# Fitting a minibinder to a charged patch on a glycoside hydrolase

A protein surface crowded with charges poses an awkward chemical problem. Water already solvates those charges well, so a binder has to repay the cost of displacing it, with well-placed opposite charges or by burying nonpolar surface. The site here mixes arginines and acidic residues with exposed aromatic rings. It belongs to a glycoside hydrolase family 57 N-terminal domain-containing protein from Betaproteobacteria.

Target sequence: MCLMIGWYYHLPACASEFEVTTLVDESLQLLVDAHHDTRAKVSLAITGSLLAHIETHRPRFLTSLGDAIADAIVELVATTYHEVCPFLIPPRYLHRQITLDLKTKQRLFSIRPTAFWSGNLAWTPALPDILSELGLHTAIIDEAHLREAHQTQLWQWLRKDSMQLDTLLVDTLMSESLIHRTYRLNQSPDSALTLRILSSDLRRSLSFGTTGALHHAWDDAPLDAFITRLEETQSPTDTTCRFTGDDGDRINPVSITQYRRLLDALGPALACVSDPLENAREMTLDFLPAHAPGGSDFWQDPVAKAYGEILTELYRAADMGYVEEDDILPLQDVFPIFWKRIARTRWYYARAHDLLRNTERKPRI

The starting design is a 72-residue minibinder: MSLKERFQELHPRLIKVLIKYKRKTGSVNLEDADEDDEEEIEDVEEIKELEKEEVDIMDQMEEEGEDVNDLL

Predicted starting complex, target first:
Amino acid sequence: MCLMIGWYYHLPACASEFEVTTLVDESLQLLVDAHHDTRAKVSLAITGSLLAHIETHRPRFLTSLGDAIADAIVELVATTYHEVCPFLIPPRYLHRQITLDLKTKQRLFSIRPTAFWSGNLAWTPALPDILSELGLHTAIIDEAHLREAHQTQLWQWLRKDSMQLDTLLVDTLMSESLIHRTYRLNQSPDSALTLRILSSDLRRSLSFGTTGALHHAWDDAPLDAFITRLEETQSPTDTTCRFTGDDGDRINPVSITQYRRLLDALGPALACVSDPLENAREMTLDFLPAHAPGGSDFWQDPVAKAYGEILTELYRAADMGYVEEDDILPLQDVFPIFWKRIARTRWYYARAHDLLRNTERKPRI
Amino acid sequence: MSLKERFQELHPRLIKVLIKYKRKTGSVNLEDADEDDEEEIEDVEEIKELEKEEVDIMDQMEEEGEDVNDLL
């Protein structure tokens, strides 16, 4: 049995010191210690912006993390520097976000990540070329995204040939084992990616075992259910290592004891996302479309549309040389879009307006 | 007490209840609260009240010419 577990960590650009220190003290430190103590491998996606905050407010955690990385227990994967939606920002900013993330991880830990996970699993067709240029040759995608890609390919084949249509329909309808295969994305000659598929079923089972329901449990039965589910869904003929993961705040003081028991049970079976896999049947995809977890309806929200218009104005000002591109990066954070009723969205508007107001003063010269 | 000091006293309370809510529900959306769970509903109401207080502080700071960006 082979399993890859990943945890994603990010805080909004407007995050306070209290938010940073609480996330470290009540989640990140617990997670890293648990994996390091049990010698159970894990892949972590920690955004570069969060690492910069941690460097300021909890530098001793970075030593703990660095030790676990040096011992090859924790793999740190690449992200965007802030949590963004890749399909909602211009590709040059997306390239800059990932570049800054890589530079931060090189500076802090002397590592060169080779795998990429945005955390929110949003995707743009521009990513394969950017990732290849930056030396990233493995990417994590959601199972739902993979199924969308197959559906898109099915529609293209329906337009071409009825004989291919019959074969594709049977494969699509019968392919319950899609996530048990290794996928290679060959979107252009120079941008081949290995895809790791995040299992939705295993994520739900893992999340159930680590949610608040565990704080009422007398024993560790919910995580035993995860192990049972893992065993029940293992292909008898396909030895492909499976991947699952979630937001790291699932690891907290309530869940950590049960999580440590899971690590003791699974330790030798755990692998990192970038670990080589042998004997996996490889499938090829020619194209991976844009993907928005939770649907594209977020952008039909009037608040999100208004914010997007402000970003567009900033991009124009940067094109004219009135605003520095790097000053825009924190404002590409998804927080104003995802966290609809939080007063802190106002921080983003105030900062954006300050940047644009300074542009108006400069032309006086 | 200054507007900045009032915000700094309220902000940890808001963050604590937001963390509690997210850990219990698995969601950042207040609409995902279980209507039959009294604790979740109370937490949603406290979040809304604390957010309103923070907005009121920000509105007053702008009226007095203070820089809202200094709060965080």

All structures and binding changes described here are computed predictions, not experimental observations.

The binder's first helix lies across target residues F18, E19 and T22. Its second helix runs past the target's I342, A343 and R346, and its C-terminal tail reaches C14 and R344. Each step makes one or more substitutions in the binder and is compared with the parent sequence, the best design up to that point.

## The two helices

Step 1. What does L18M + I19L + E51A do?

Prediction: The variant ranks far lower, with no reliable binding pose. In the parent sequence, L18 grazes the target's I342, I19 rests against T22, and E51 lies on I342. The first two substitutions reshape hydrophobic side chains, while the third removes a charge and most of a side chain. Their effects cannot be separated.

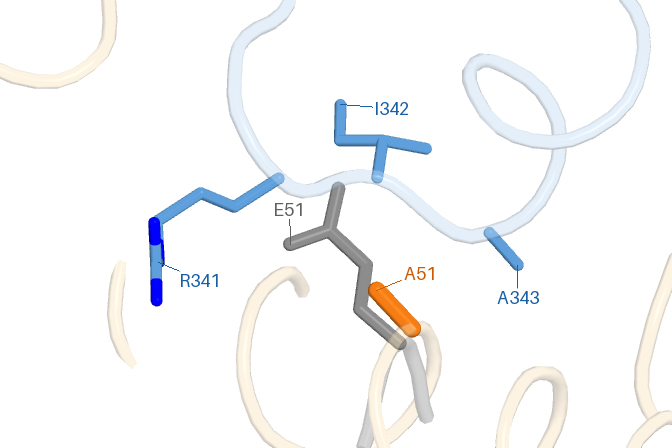
E51A beside target residues R341, I342 and A343, with the old side chain in gray, the new one in orange and the target's residues in blue. Each close-up shows one of several predicted models, with close polar atoms joined by dashes; some don't hold up in repeat predictions, and the text doesn't count them.

Step 2. How does I15V + E51A + L72E fare?

Prediction: Binding is predicted to weaken greatly, and the binder cannot be placed with confidence. I15 normally meets the target's F18 and E19, and L72 meets C14 and R344. Valine and alanine offer less surface, and glutamate puts a charge at a nonpolar contact, so any of the three could contribute.

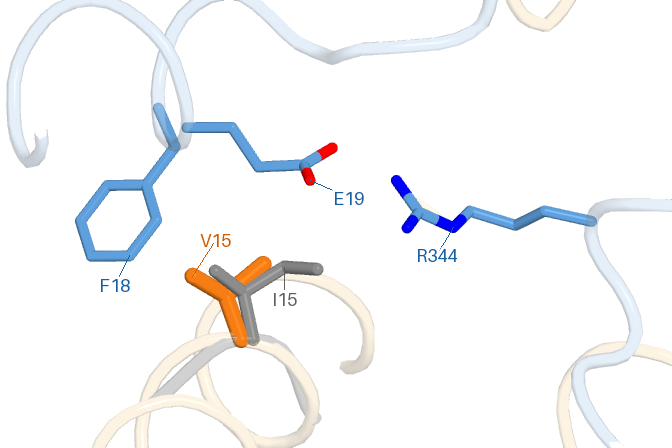
I15V, laid onto the parent's pose, near target residues F18, E19 and R344.

Step 3. What about R23K + E51K + Q60E?

Prediction: This also ranks far lower and yields no dependable complex. The parent's R23 forms a salt bridge with the target's E26 and touches N252, while Q60 has no consistent partner. Lysine keeps the charge at 23 but reverses it at 51, near the target's R341. Repulsion there is plausible but unproven. The starting design remains the parent sequence.

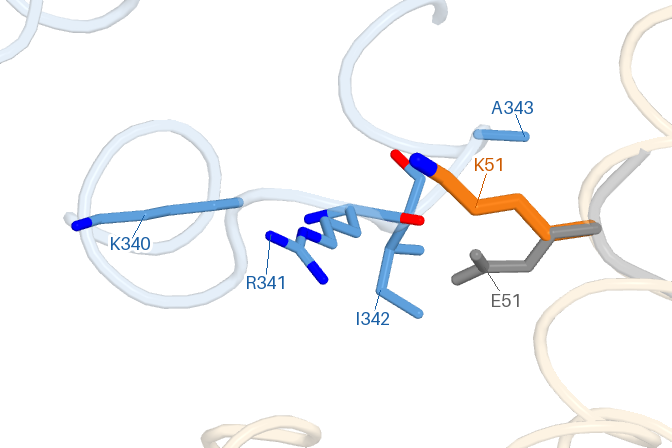
E51K, laid onto the parent's pose, beside target residues K340, R341, I342 and A343.

## The tail and the contacts around R344

Step 4. What happens with V55M + V68I + L72Y?

Prediction: Together they are predicted to strengthen binding greatly. On the second helix, V55 touches only the target's A343, whereas methionine also reaches R346. In the tail, V68 has no steady contact, but isoleucine settles against R346 and A350. Tyrosine at 72 keeps leucine's contacts with C14 and R344 and adds W347. The binder's N69 also comes to rest against R351.

An arginine has a hydrocarbon stem beneath its charged tip, and covering such stems and their nonpolar neighbours probably helps. No single substitution can take the credit, and all three carry forward.

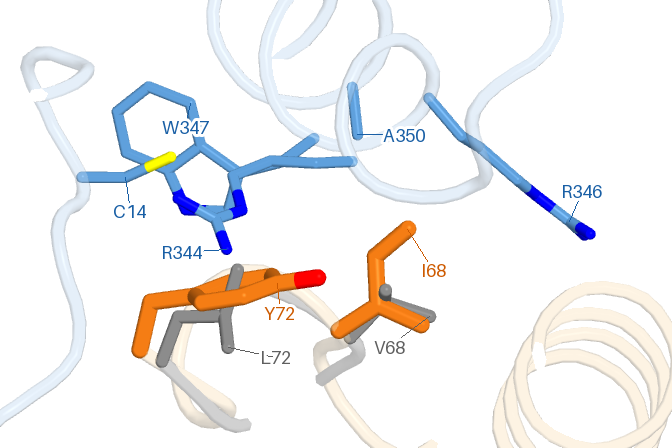
L72Y and V68I among target residues C14, R344, R346, W347 and A350.

Step 5. What is the effect of P12D?

Prediction: It ranks higher and joins the parent sequence. Both proline and aspartate at this first-helix position touch the target's F18, so the direct contact explains little. The gains lie elsewhere: the binder's H11 hydrogen-bonds to R344, Y72 bonds to that residue's backbone, and E54 meets A343. Removing a proline from the helix may let the binder settle differently.

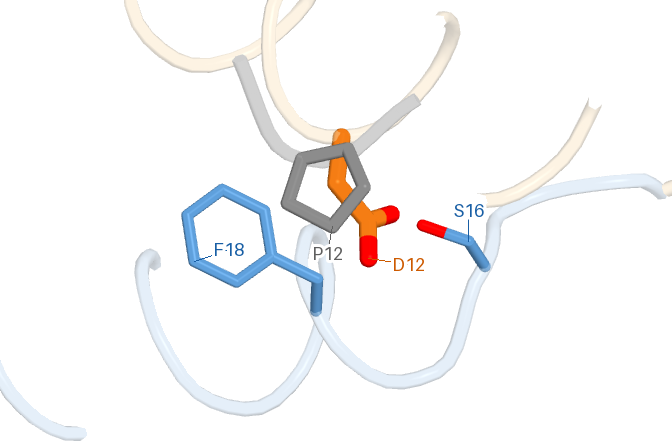
P12D next to target residues S16 and F18.

Step 6. How does the tail respond to L71M?

Prediction: A large weakening of binding is predicted. L71 makes a backbone hydrogen bond to the target's W347, while M71 has no lasting contact. The binder's N69 loses its hydrogen bonds to W347 and R351, and H11 touches R344 without bonding to it. Methionine has the same backbone as leucine, so the branched side chain probably helps hold the tail in shape. Leucine stays.

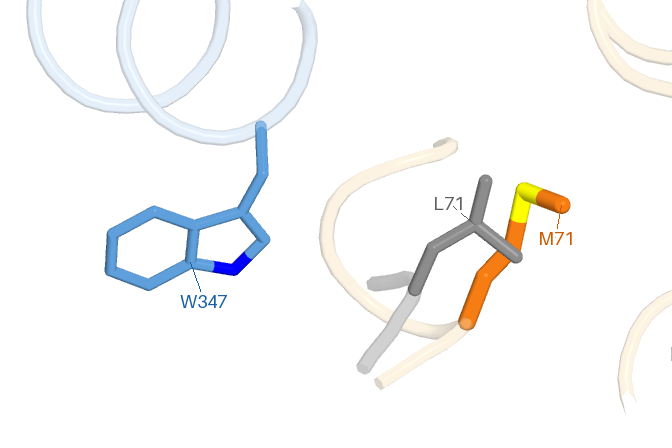
L71M beside the target's W347.

## The R341 and F18 patches

Step 7. What does E51D change?

Prediction: The variant ranks lower. In this parent sequence, E51 lies against the target's R341 and I342 and forms a salt bridge with R341. Aspartate, one carbon shorter, keeps I342 but hydrogen-bonds to the backbone of A343 instead of reaching the arginine. The binder's N69 gains a bond to D354, while E54 loses A343 and Y72 loses its bond to R344. Reach appears to matter even when the charge is unchanged.

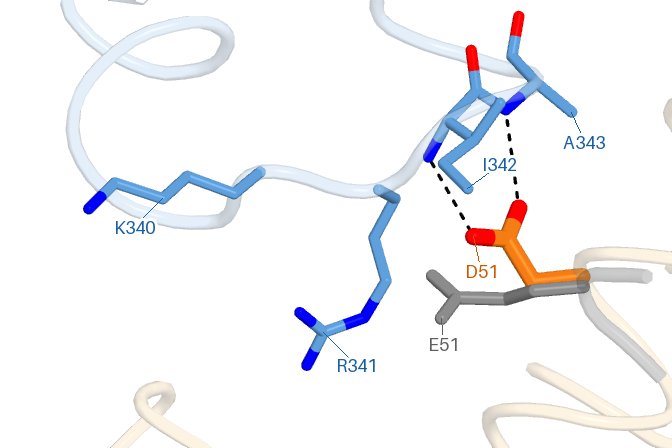
E51D near target residues K340, R341, I342 and A343.

Step 8. How does K16E + T25V + E51K compare?

Prediction: It ranks far lower, and its placement is unreliable. K16 ordinarily leans on the target's F18, and T25 has no regular contact. E51K puts a positive charge where the salt bridge to R341 belongs, a likely problem, though the charge reversal at 16 may matter too.

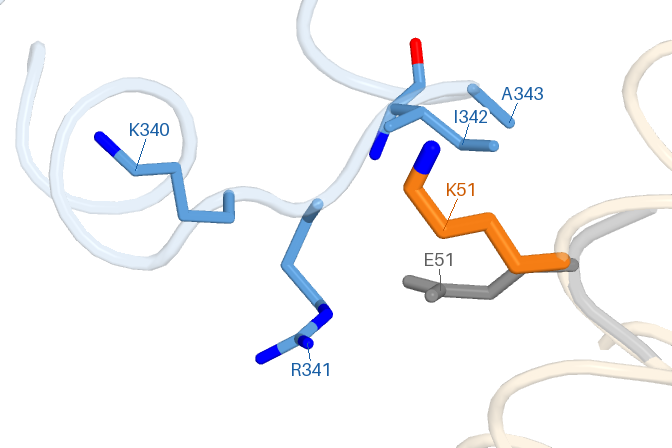
E51K, overlaid on the parent's pose, with target residues K340, R341, I342 and A343.

Step 9. What follows from I15K + L18Y + E54F?

Prediction: Binding is expected to weaken sharply, with no credible pose to inspect. The parent's I15 covers the target's F18 and E19, L18 skims R341, and E54 sits against A343. Lysine brings a charge to a nonpolar contact and the two rings may crowd their surroundings, but the cause is unresolved. Nothing from steps 7 to 9 is kept.

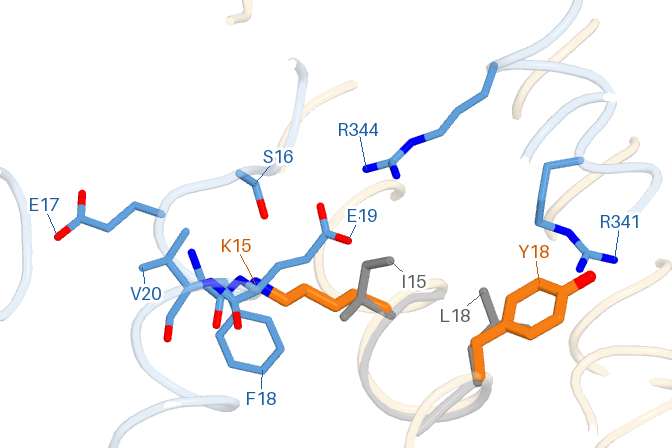
I15K and L18Y, laid onto the parent's pose, near target residues F18, E19, R341 and R344.

## The first helix and the loop after it

Step 10. What does H11D + R23W + D43M do?

Prediction: The trio is predicted to strengthen binding and carries forward. At 11, histidine's hydrogen bond to the target's R344 becomes an aspartate salt bridge. At 23, tryptophan gives up arginine's salt bridge with E26, but its broad ring still touches E26 and N252 and extends to P253. Position 43, on the second helix, has no steady target contact before or after.

The binder's E51 loses some packing with R341, and Y72 loses its bond to the R344 backbone. The new charge pair and ring contact may outweigh these losses, although neither is tested alone.

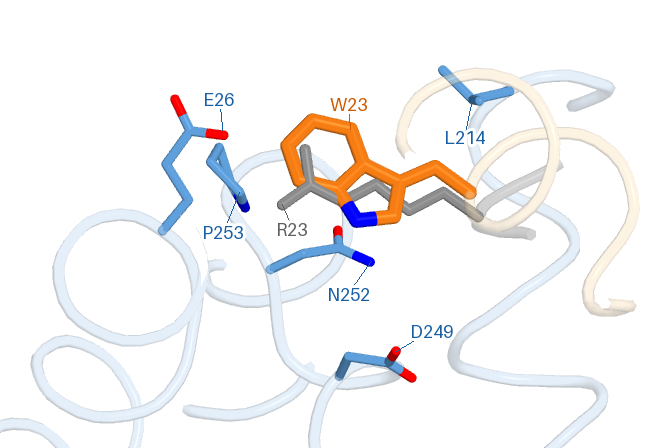
R23W among target residues E26, L214, D249, N252 and P253.

Step 11. Where does W23R + E51H + M55V rank?

Prediction: It ranks lower, so the parent sequence stands. Arginine at 23 recovers the salt bridge with the target's E26 but loses P253. Histidine at 51 keeps I342 without the salt bridge to R341. M55 spans I342, A343 and R346, whereas valine only brushes I342 and R346. In the tail, I68 loses R346 and L71 loses its bond to W347. The restored charge pair apparently cannot offset all this.

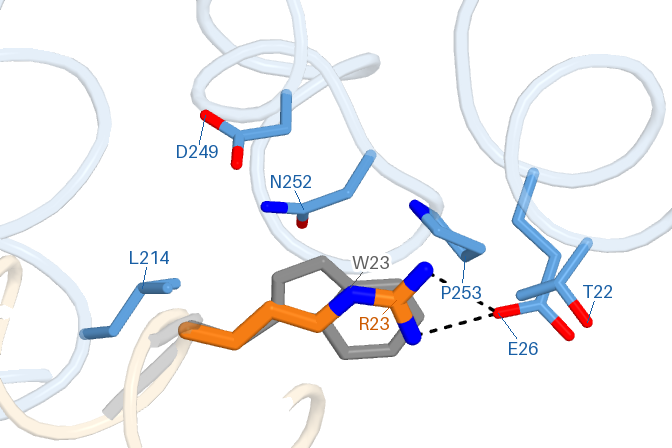
W23R near target residues T22, E26, D249, N252 and P253.

Step 12. What comes of K24L + G26N + Y72G?

Prediction: The ranking drops steeply, and no trustworthy complex emerges. The parent's K24 lies against the target's H215 and makes a backbone hydrogen bond to it, while the backbone of G26, in the following loop, bonds to R250. Replacing that glycine could distort the loop. Meanwhile, Y72G deletes the ring that meets C14, R344 and W347. The combination is dropped with no single cause identified.

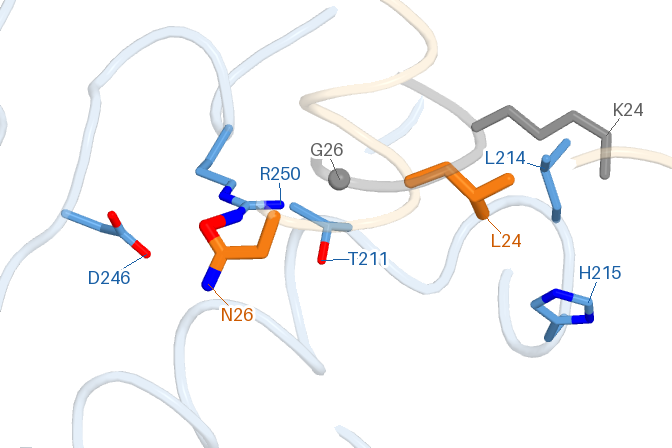
K24L and G26N near target residues T211, L214, H215, D246 and R250.

## Around R346 and F18

Step 13. How does L30F + E54N + M55A fare?

Prediction: It is predicted to weaken binding substantially. L30, in the loop, has a marginal contact with the target's R341 that phenylalanine does not keep. Asparagine at 54 only grazes A343, where glutamate sits firmly. Alanine at 55 makes a backbone hydrogen bond to R346 but lacks methionine's packing across I342, A343 and R346. The binder's E51 gains contacts with R341 and I342, while I68 loses R346. As in step 11, a small residue at 55 accompanies a lower rank, which suggests that its bulk matters.

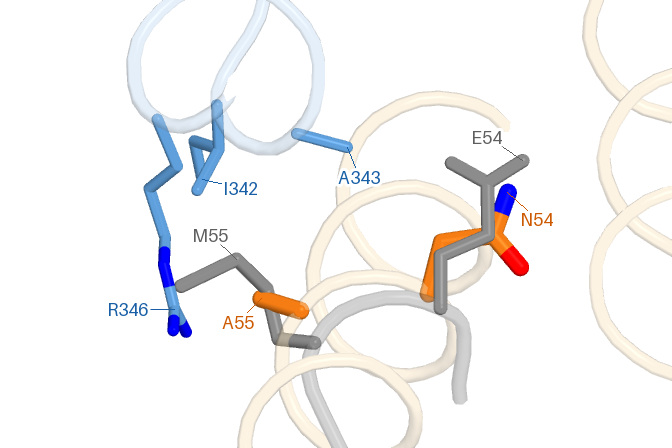
M55A and E54N beside target residues I342, A343 and R346.

Step 14. What difference does I15L make?

Prediction: Leucine ranks lower than isoleucine. Both touch the target's F18 and E19, so the local contacts do not explain the result. The binder's M55 does lose A343, hinting that moving the side-chain branch shifts how the helices sit.

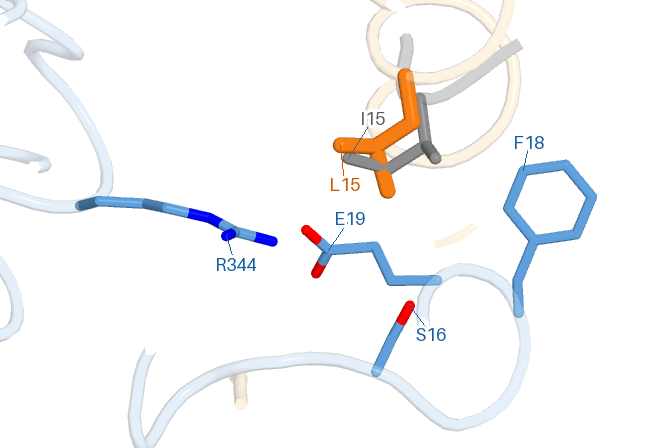
I15L near target residues S16, F18, E19 and R344.

Step 15. What happens with I68D?

Prediction: Predicted binding weakens by a large margin. Isoleucine rests on the target's R346 and A350, while aspartate makes only glancing contact with W347 and A350 and forms no salt bridge with R346. The binder's N69 loses its hold on A350 and R351, though K22 adds contact with D247. Despite the nearby arginine, this position seems to need nonpolar surface.

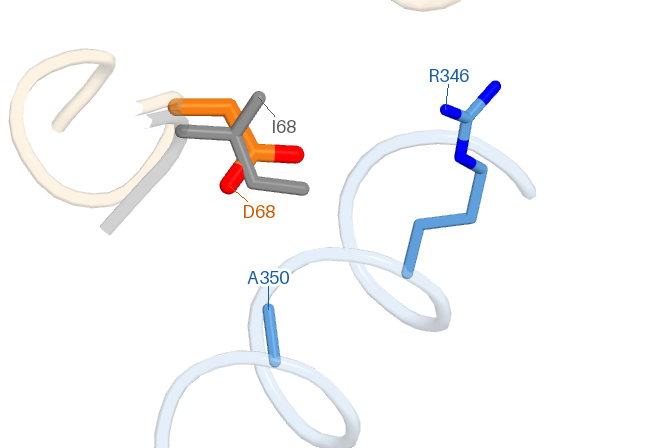
I68D beside target residues R346 and A350.

## The second helix's glutamates

Step 16. How does E51D behave in the current parent sequence?

Prediction: This time it ranks far lower. Aspartate again misses the salt bridge with the target's R341, touching I342 and A343 and bonding to the A343 backbone. The binder's E54 loses A343, L71 loses its bond to W347, and D11 ends up near the like-charged E19. A shorter reach fits both results, and these extra disturbances may account for the larger penalty.

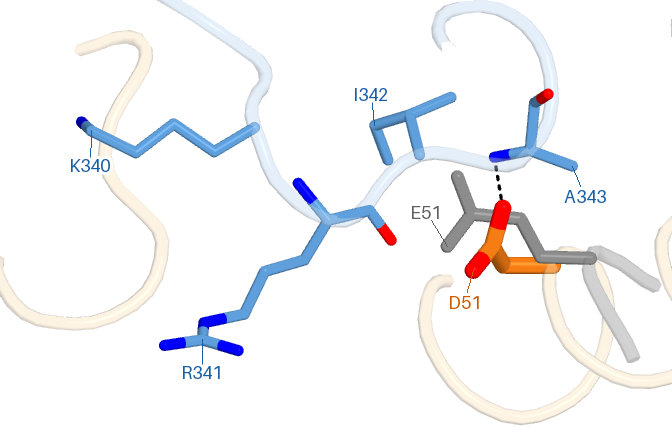
E51D with target residues K340, R341, I342 and A343.

Step 17. What does E62K do?

Prediction: The substitution is predicted to weaken binding greatly. E62 forms a salt bridge with the target's R346, and lysine sets a positive charge beside that arginine instead. Farther along the helix, E51 loses I342 and M55 loses A343, consistent with repulsion displacing the helix. None of steps 13 to 17 carries forward.

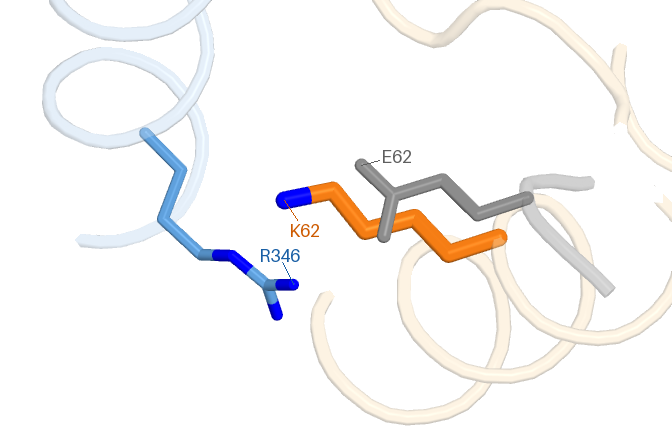
E62K beside the target's R346.

## What this target wants

The best design is the one from step 10, carrying H11D + P12D + R23W + D43M + V55M + V68I + L72Y. It ranks far higher than the start, and its interface is modelled with confidence.

Final sequence: MSLKERFQELDDRLIKVLIKYKWKTGSVNLEDADEDDEEEIEMVEEIKELEKEEMDIMDQMEEEGEDINDLY

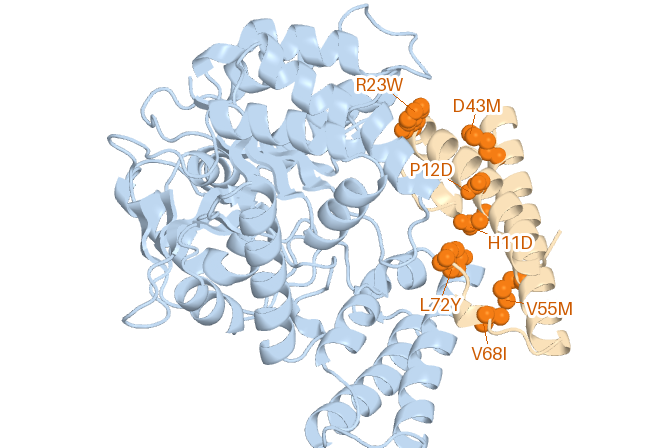
The whole final complex, with the target in pale blue, the binder in pale orange and side chains that differ from the start as orange spheres.

The predictions favor meeting the target's arginines with acids at their tips and nonpolar groups along their stems. The binder's D11 pairs with R344, E51 with R341, and D59 and E62 with R346. Single substitutions support glutamate's full length at 51, a negative rather than positive charge at 62, and a hydrophobic side chain at 68. M55 and Y72 extend the packing from I342 to W347, although their support comes from combined substitutions.

On the first helix, the predictions prefer isoleucine to leucine at 15 and aspartate to proline at 12, both against the target's F18. The binder's W23 covers N252 and P253, and K22 pairs with D247 and D249, though neither is tested alone. Backbone hydrogen bonds from K24, G26, N69 and L71 complete the interface.

The changes to avoid, according to these predictions, are positive charge facing R341 or R346, small side chains at 55 and an acid at 68. Even conservative swaps at 15, 51 and 71 rank lower, so a binder for this site appears to need the right side-chain shape as well as the right chemistry.